Mutating a minibinder against an Imm-5-like domain-containing protein

The starting design is a helical minibinder of 66 residues that lays its first and third helices against an Imm-5-like domain-containing protein from Erysipelotrichaceae. Every structure and every effect on binding described here is predicted by computation rather than measured.

Target sequence: MAKLRKMLGDVNGQECMDMMHLIDTQSKETLAAWALSYVKEYYTKIYTSSCLNETMNMVKCCLEKEITVKELKPYLKTARDDVKTINDPVDVAASRAIATACAILQTPSNALGFLFYGAAATAYHEAGTEAEQAVYEEYGRNEFCRAYRSLKQVAIENEEHPVNIKWRC

Starting binder sequence: QEELDEDEIENAEDFADDVVDDAFGEDDDGGVSEAEKEAWKKFLKSLIRSGKLKNYFFDALRILSN

Predicted structure:
Amino acid sequence: MAKLRKMLGDVNGQECMDMMHLIDTQSKETLAAWALSYVKEYYTKIYTSSCLNETMNMVKCCLEKEITVKELKPYLKTARDDVKTINDPVDVAASRAIATACAILQTPSNALGFLFYGAAATAYHEAGTEAEQAVYEEYGRNEFCRAYRSLKQVAIENEEHPVNIKWRC
Amino acid sequence: QEELDEDEIENAEDFADDVVDDAFGEDDDGGVSEAEKEAWKKFLKSLIRSGKLKNYFFDALRILSN
């Protein structure tokens, strides 16, 4: 039996390219705050854990300057390691989406990366795990569109320190 | 060029594992061997650690989607 993919979405698609452009205009702090709210709204209802909940709380504390990024790093590592123990494919996708989003202050390109996992989690949660590939492709496009609209609503014009991600090799 | 943080490298290596697993999906009698998958994982990780994959999320996706 073929394994379910952990990620959906087309890295070469217009929806992904639009998201890359929008992300590049924003600071890592804006992106991290946005992504934290986004995973809480859309992905934690699919799967979360006490480890992931604690990690999300620590990201919030870091954004509010109550802890430093240095103090945040151990929580990010623990979450990364903990999600590797999950076996259910829907839970794998959702948990990796959340853990990836939590690491944006450390790794700003995760502001795009977590959406590939989240697209898979949303698709499987909503359409089941036995849908046709075309259904999953449409869910992938839709997730990146939803993320774009969501980020656009909170995006800041003329950010002083936008990320400078090199999206090509 | 700019030196990557060890935590960033570890994050990228975990992502590379997932990209390889998705790209070479498993079925009962298709796909590449586990040895080939491990070779791809080692290759991507060496590119990450050498700094040759500057945006390793998307370079890995593009390499394996071709």
């Amino acid at each position: 039996m073929a394994k379910l993919r952990k990620m959906l979405g087309d890295v070469n698609g217009q929806e992904c390219m639009d998201m890359m452009h929008l992300i590049d205009t924003q600071s890592k702090e804006t992106l991290a705050a946005w992504a934290l709210s986004y995973v809480k709204e859309y992905y934690t209802k699919i799967y979360t854990s006490s480890c992931l909940n604690e990690t999300m709380n620590m990201v919030k504390c870091c954004l509010e300057k109550e802890i430093t990024v240095k103090e945040l790093k151990p929580y990010l590592k623990t979450a990364r390691d903990d999600v590797k123990t999950i076996n259910d494919p829907v839970d794998v996708a959702a948990s990796r989406a959340i853990a990836t989003a939590c690491a944006i202050l450390q790794t700003p390109s995760n502001a795009l990366g977590f959406l590939f996992y989240g697209a898979a989690a949303t698709a499987y949660h909503e359409a089941g795990t036995e849908a046709e590939q075309a259904v999953y492709e449409e869910y992938g496009r839709n997730e990146f569109c939803r993320a774009y609209r969501s980020l656009k609503q909170v995006a800041i014009e003329n950010e002083e320190h936008p990320v400078n991600i090199k999206w090509r090799c | 060029q700019e030196e990557l943080d060890e935590d960033e490298i570890e994050n990228a290596e975990d992502f590379a594992d997932d990209v390889v697993d998705d790209a070479f999906g498993e079925d009962d009698d298709g796909g590449v061997s586990e040895a080939e998958k491990e070779a791809w994982k080692k290759f991507l990780k060496s590119l990450i650690r050498s700094g040759k994959l500057k945006n390793y999320f998307f370079d890995a996706l593009r390499i394996l989607s071709n």

The binder's acidic helix 1 faces a basic surface. Binder D5, just before the helix, and D7 form salt bridges with target K73, while E10, D14, D18 and D21 pair with target K77, R80, K84, R96 and K6. Binder N11 hydrogen-bonds to target N110, and D22 to the target backbone at K6 and M7. Helix 3 is more hydrophobic, setting F57 against target N110 and G113, F58 against target V11 and W167, and L61 against target V11 and F116. Each step mutates the best binder so far, called the baseline, and is compared with it.

Step 1, N11Q+F57L, outperforms the starting design in silico and becomes the baseline. In helix 1, the longer Q11 still rests on target R80 and hydrogen-bonds to target N110. In helix 3, the smaller L57 lies against target S109 instead of N110 and G113. Binder E8 gains a hydrogen bond to target T107, while binder D7 loses its salt bridge. The helices may settle more comfortably, but neither mutation can be credited alone.

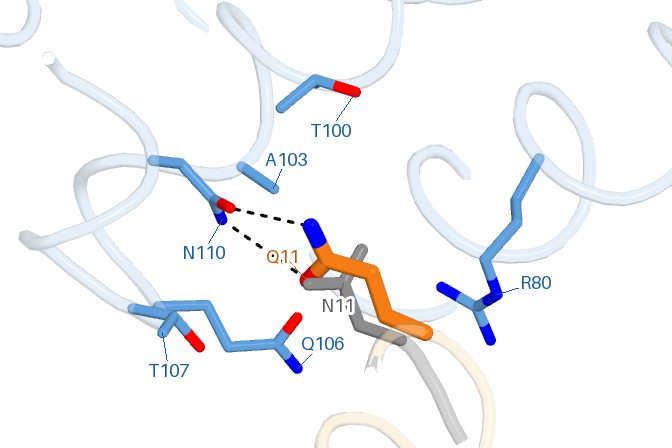
N11Q is shown near target R80, T107 and N110, with the old side chain gray, the new one orange and target residues blue. Each close-up shows one of several predicted models, with close polar atoms joined by dashes; only those that persist from model to model count as bonds in the text.

Step 2, E8N+F15N+L53A+F58R, underperforms by a wide margin in silico and is dropped. The variant has no reliable placement on the target. In the baseline, F15 lies against target M7 and Y117, and F58 sits among target V11, L112, F116 and W167. Putting polar or charged groups on these nonpolar surfaces is a plausible cause, though the other mutations may contribute.

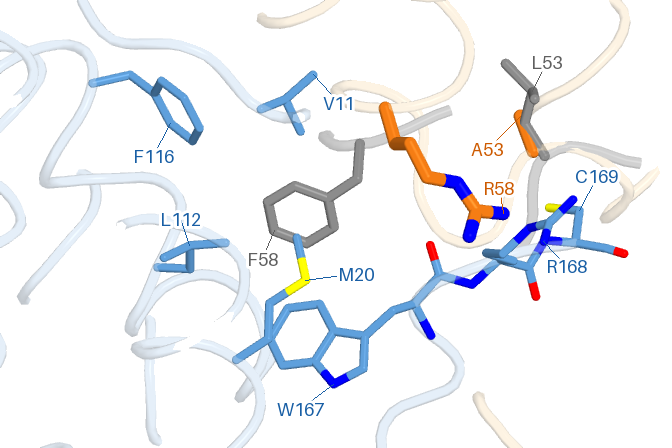
F58R and L53A are laid onto the earlier design's pose, near target V11, F116, W167 and C169.

In step 3, G25A outperforms the baseline in silico and is kept. Glycine, in the loop after helix 1, has no lasting contact, whereas alanine touches target K3, and binder D28 gains a salt bridge to that lysine. The methyl group may help both by adding contact and by restricting a flexible loop.

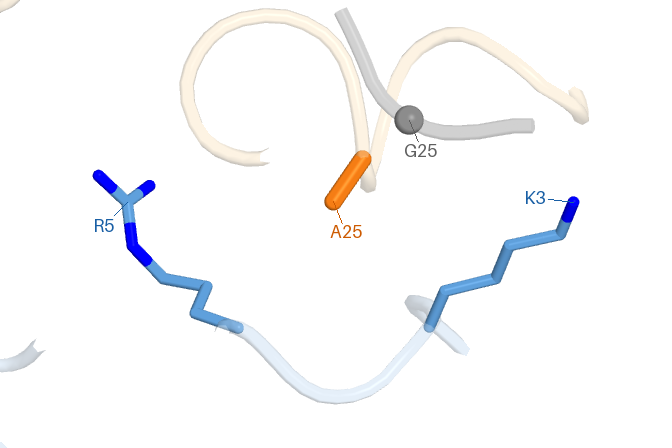
G25A is shown with target K3 and R5.

Step 4, N55Y+D59W, comes out level with the baseline in silico and is not kept. Loop residue Y55 gains contact with target C169, but W59 in helix 3 gives up the aspartate's hydrogen bond to that residue's backbone. Gain and loss may cancel.

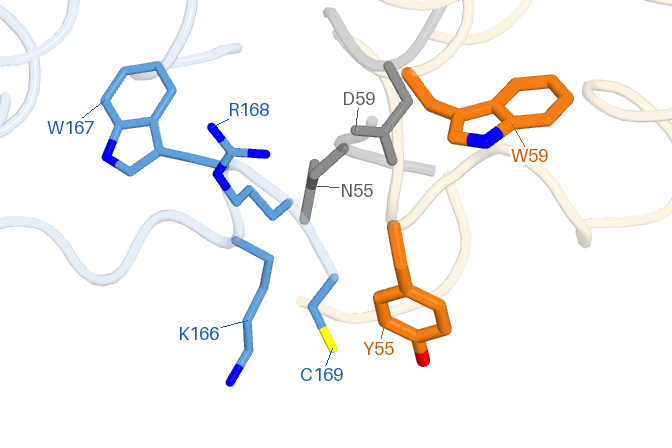
N55Y and D59W appear beside target K166, W167, R168 and C169.

E26M, in step 5, makes no clear difference in silico, so the baseline stands. Either side chain at this loop position only grazes target A2. Binder D28 loses its hold on target K3 without evident cost, which suggests that this salt bridge is dispensable.

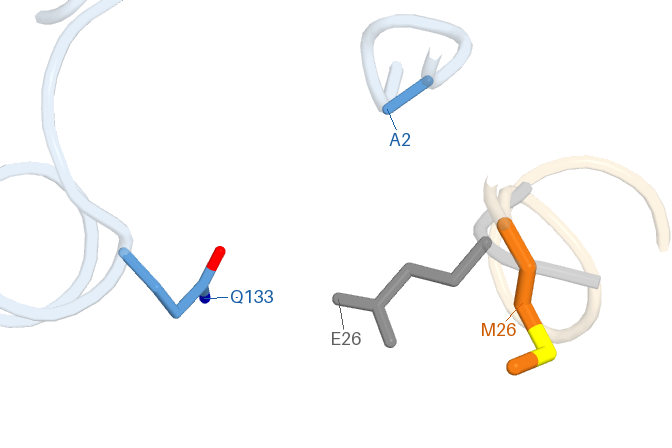
E26M is shown with target A2 and Q133.

Step 6 combines F15L+D22E+A25L+D29G, underperforms heavily in silico and is discarded. L15 keeps contact with target Y117 but loses target M7. The longer E22 no longer hydrogen-bonds to target R5 or the M7 backbone, and binder D21 loses its salt bridge to target K6. Although L25 now reaches target R5, the end of helix 1 seems to fit less well, with the blame impossible to divide.

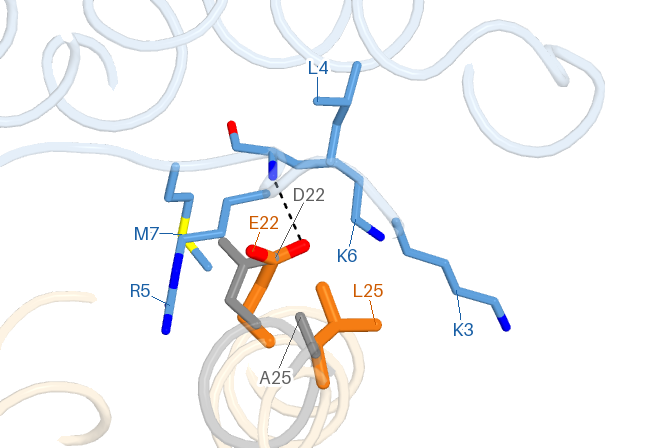
D22E and A25L are shown along target residues K3 to M7.

With D28E+L61I, step 7 matches the baseline in silico and is not adopted. In the loop, E28 leaves target K3, and in helix 3, I61 keeps target V11 but loses F116. Both losses appear tolerable in this setting.

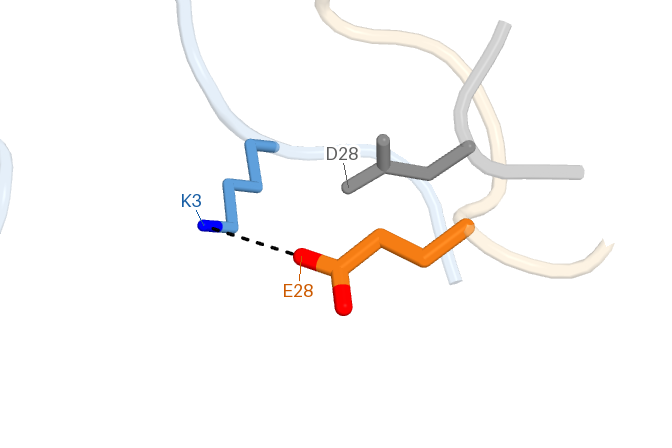
D28E is shown near target K3, with the old binder laid onto the new pose.

Step 8, D18E+D21R+F58H+L61R, underperforms severely in silico and is set aside. No dependable complex emerges, so only the old contacts offer clues. D18 and D21 both pair with target K6, where an arginine would bring repulsion. F58 and L61 cover target V11 and F116, which probably suit histidine and arginine poorly. Both halves of the interface are altered at once.

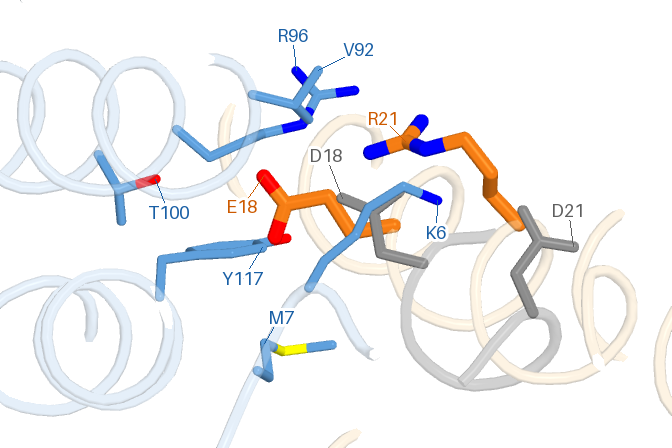
D18E and D21R are laid onto the earlier design's pose, near target K6, R96 and Y117.

In step 9, V19F underperforms in silico, and valine stays. Both side chains reach target M7 from helix 1, but in the variant binder F58 slips off target G113 and F116 and meets R168. The bulky ring may shift the binder, though the contacts do not establish the cause.

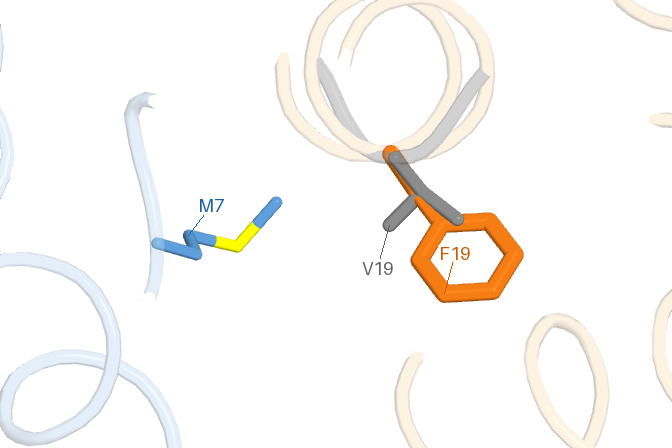
V19F is shown with target M7.

Step 10, D5E+F15M+A25S+Y56R, also underperforms in silico and is dropped. E5 keeps the salt bridge to target K73, S25 still touches target K3, and position 56 has no stable partner either way. M15 trades target M7 and Y117 for T100, and binder D59 loses its hydrogen bond to target C169. Removing the ring at 15 is a reasonable suspect, but is not isolated.

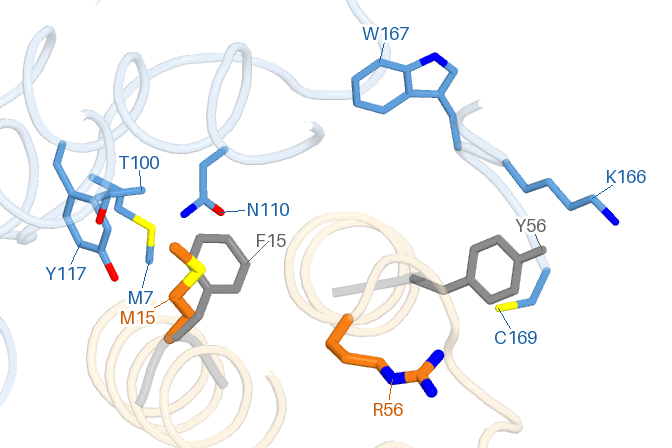
F15M and Y56R appear with target M7, T100, N110 and Y117.

Step 11, E26V, performs on a par with the baseline in silico and is not retained. Valine gives up a marginal contact with target A2. As with methionine, this loop position seems to contribute little.

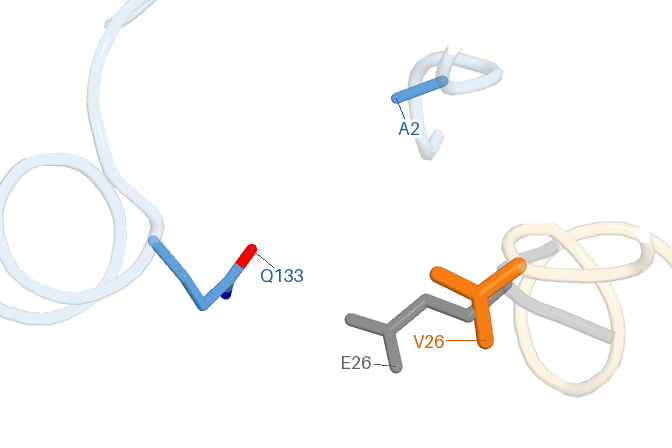
E26V is shown with target A2 and Q133.

E10L+Q11V+D22E+Y56N, in step 12, greatly underperforms in silico, leaving the baseline unchanged. The variant cannot be placed with confidence. Leucine cannot form the salt bridges of E10 with target K77 and R80, nor valine the hydrogen bond of Q11 with target N110. D22E again accompanies a large decline, again alongside other mutations.

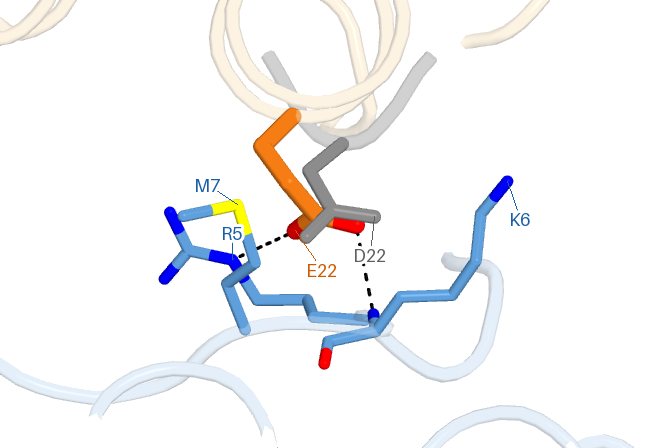
D22E is shown with target R5, K6 and M7.

Step 13, Q11T+L53Y, underperforms in silico and is not kept. Loop position 53 touches target C169 either way. T11 hydrogen-bonds to target R80 but loses the link to N110, so threonine may be too short here, and its branched side chain is also less suited to a helix.

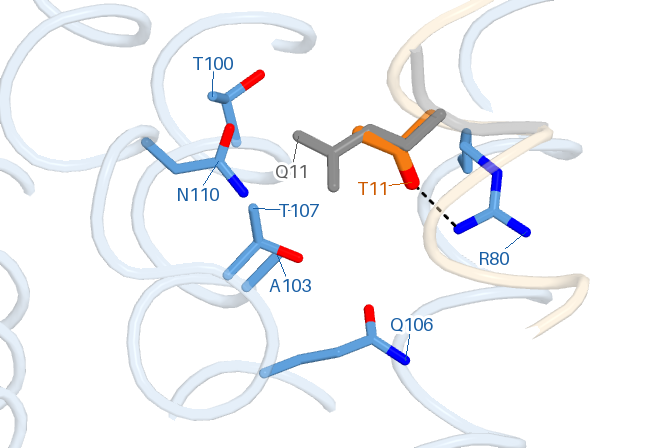
Q11T appears among target R80, T107 and N110.

In step 14, D29E+A60I outperforms the baseline in silico and replaces it. Neither E29 in the loop nor I60 in helix 3 holds a lasting target contact, so any benefit is probably indirect. Binder L57 gains target G113, while F58 moves from target G113 and F116 to M20 and R168. A similar move accompanies the decline in step 9, so it cannot by itself explain either result.

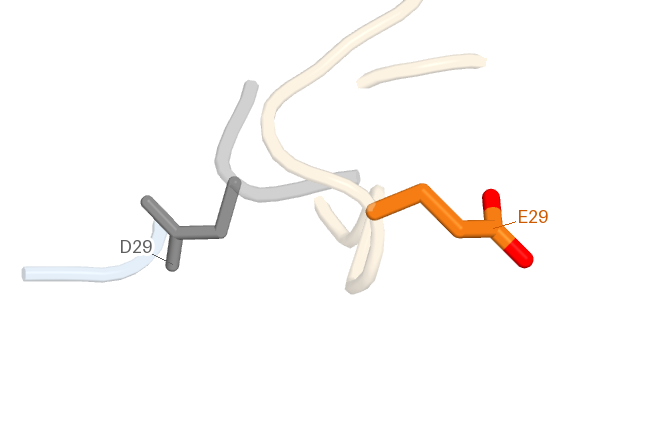
D29E is shown with the old binder laid onto the new pose and no target residue close enough to draw.

Step 15, D27E+S33T+E36K+Y56P, outperforms in silico, and all these mutations are carried forward. E27 only brushes target M1, and T33 and K36 in helix 2 make no steady contact. P56 gives up the tyrosine's faint contacts, while neighbouring N55 gains a hydrogen bond to target S109. Proline often suits a helix's first turn and may steady helix 3, but the contacts leave the cause open.

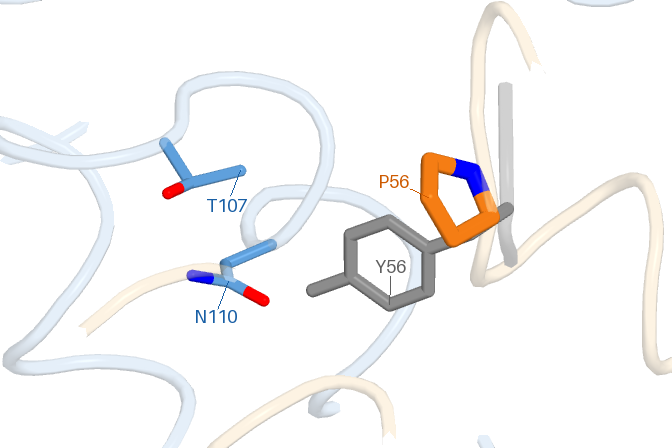
Y56P is shown near target T107 and N110.

Q11N+F58M, in step 16, underperforms in silico and is discarded. The shorter N11 stays on target R80 but loses the hydrogen bond to N110, although asparagine makes it in the starting design. M58 keeps target V11, M20 and W167 but loses R168. Either reduced reach at 11 or the missing ring at 58 could be responsible.

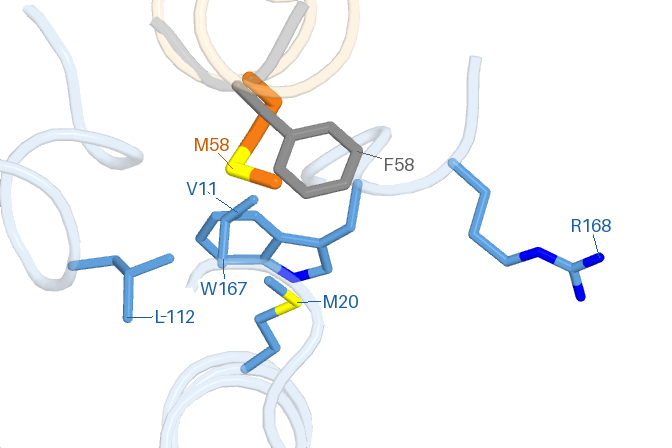
F58M appears among target V11, M20, L112, W167 and R168.

Step 17, E13F+D28A, outperforms in silico and becomes the baseline. Neither position has a stable target contact before or after, D28 having already left target K3. Elsewhere, binder Q11 gains a hydrogen bond to target T107, N55 gains one to the backbone of target K166, and F15 shifts from target M7 to T100. The benefit may come through the binder's own shape or charge, as direct contacts do not explain it.

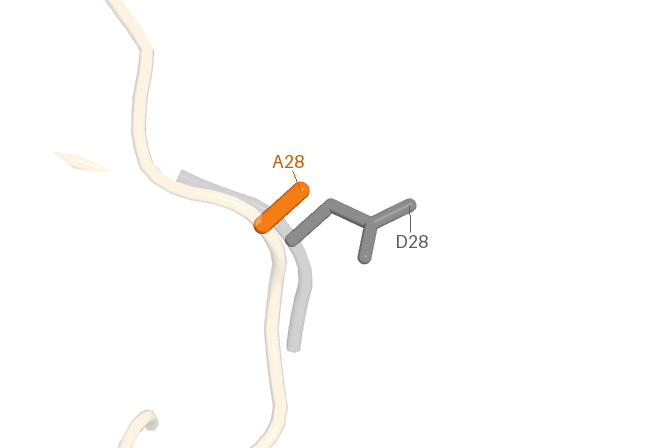
D28A is shown with no target residue close enough to draw.

In step 18, A25P underperforms in silico, so alanine stays. A25 rests on target K3 and shares a backbone hydrogen bond with it. Proline loses both interactions, and binder E29 loses the salt bridge it has by now formed with that lysine. Proline's constrained ring and missing amide hydrogen probably prevent the loop from pairing with the target.

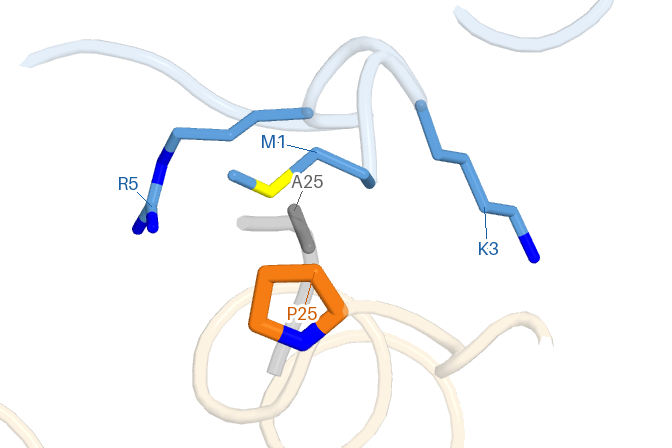
A25P is shown with target M1, K3 and R5.

The best design overall is the one from step 17, which far outperforms the start in silico and has a confidently predicted interface. It carries N11Q+E13F+G25A+D27E+D28A+D29E+S33T+E36K+Y56P+F57L+A60I.

Final binder sequence: QEELDEDEIEQAFDFADDVVDDAFAEEAEGGVTEAKKEAWKKFLKSLIRSGKLKNPLFDILRILSN

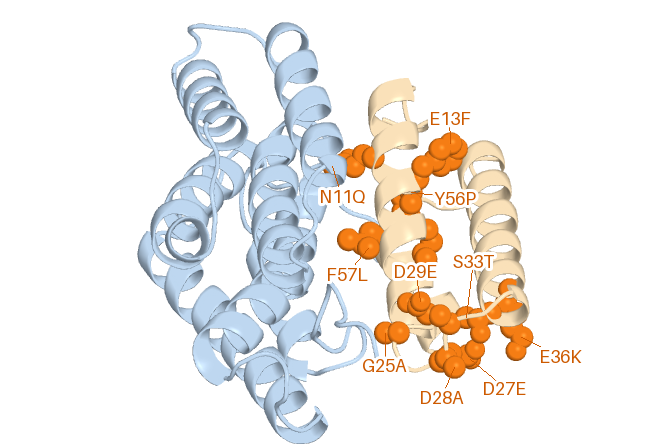
The whole final complex is shown with the target pale blue, the binder pale orange and side chains that differ from the start as orange spheres.

Against this target, the predictions favor an acidic face on helix 1, with binder E10, D14, D18 and D21 meeting target K77, R80, K84, R96 and K6, and a short aspartate at 22 bonding to the target backbone. Among these they favor glutamine at 11, reaching target T107 and N110, phenylalanine at 15 against target Y117, and a compact valine at 19. Alanine at 25 suits the loop beside target K3. On helix 3, they favor leucines at 57 and 61 and phenylalanine at 58 over the patch formed by target V11, L112, G113, F116 and W167. Binder positions 26 and 28 are tolerant, and mutations away from direct contact can help.

The predictions disfavor an aromatic ring at 19 and glycine or proline at 25, each isolated by a single mutation. Less certainly, because the evidence comes from combined mutations, they also argue against removing, reversing or lengthening the interface acids of helix 1, shortening Q11, replacing the rings at 15 and 58, and placing charge on the target's hydrophobic patch.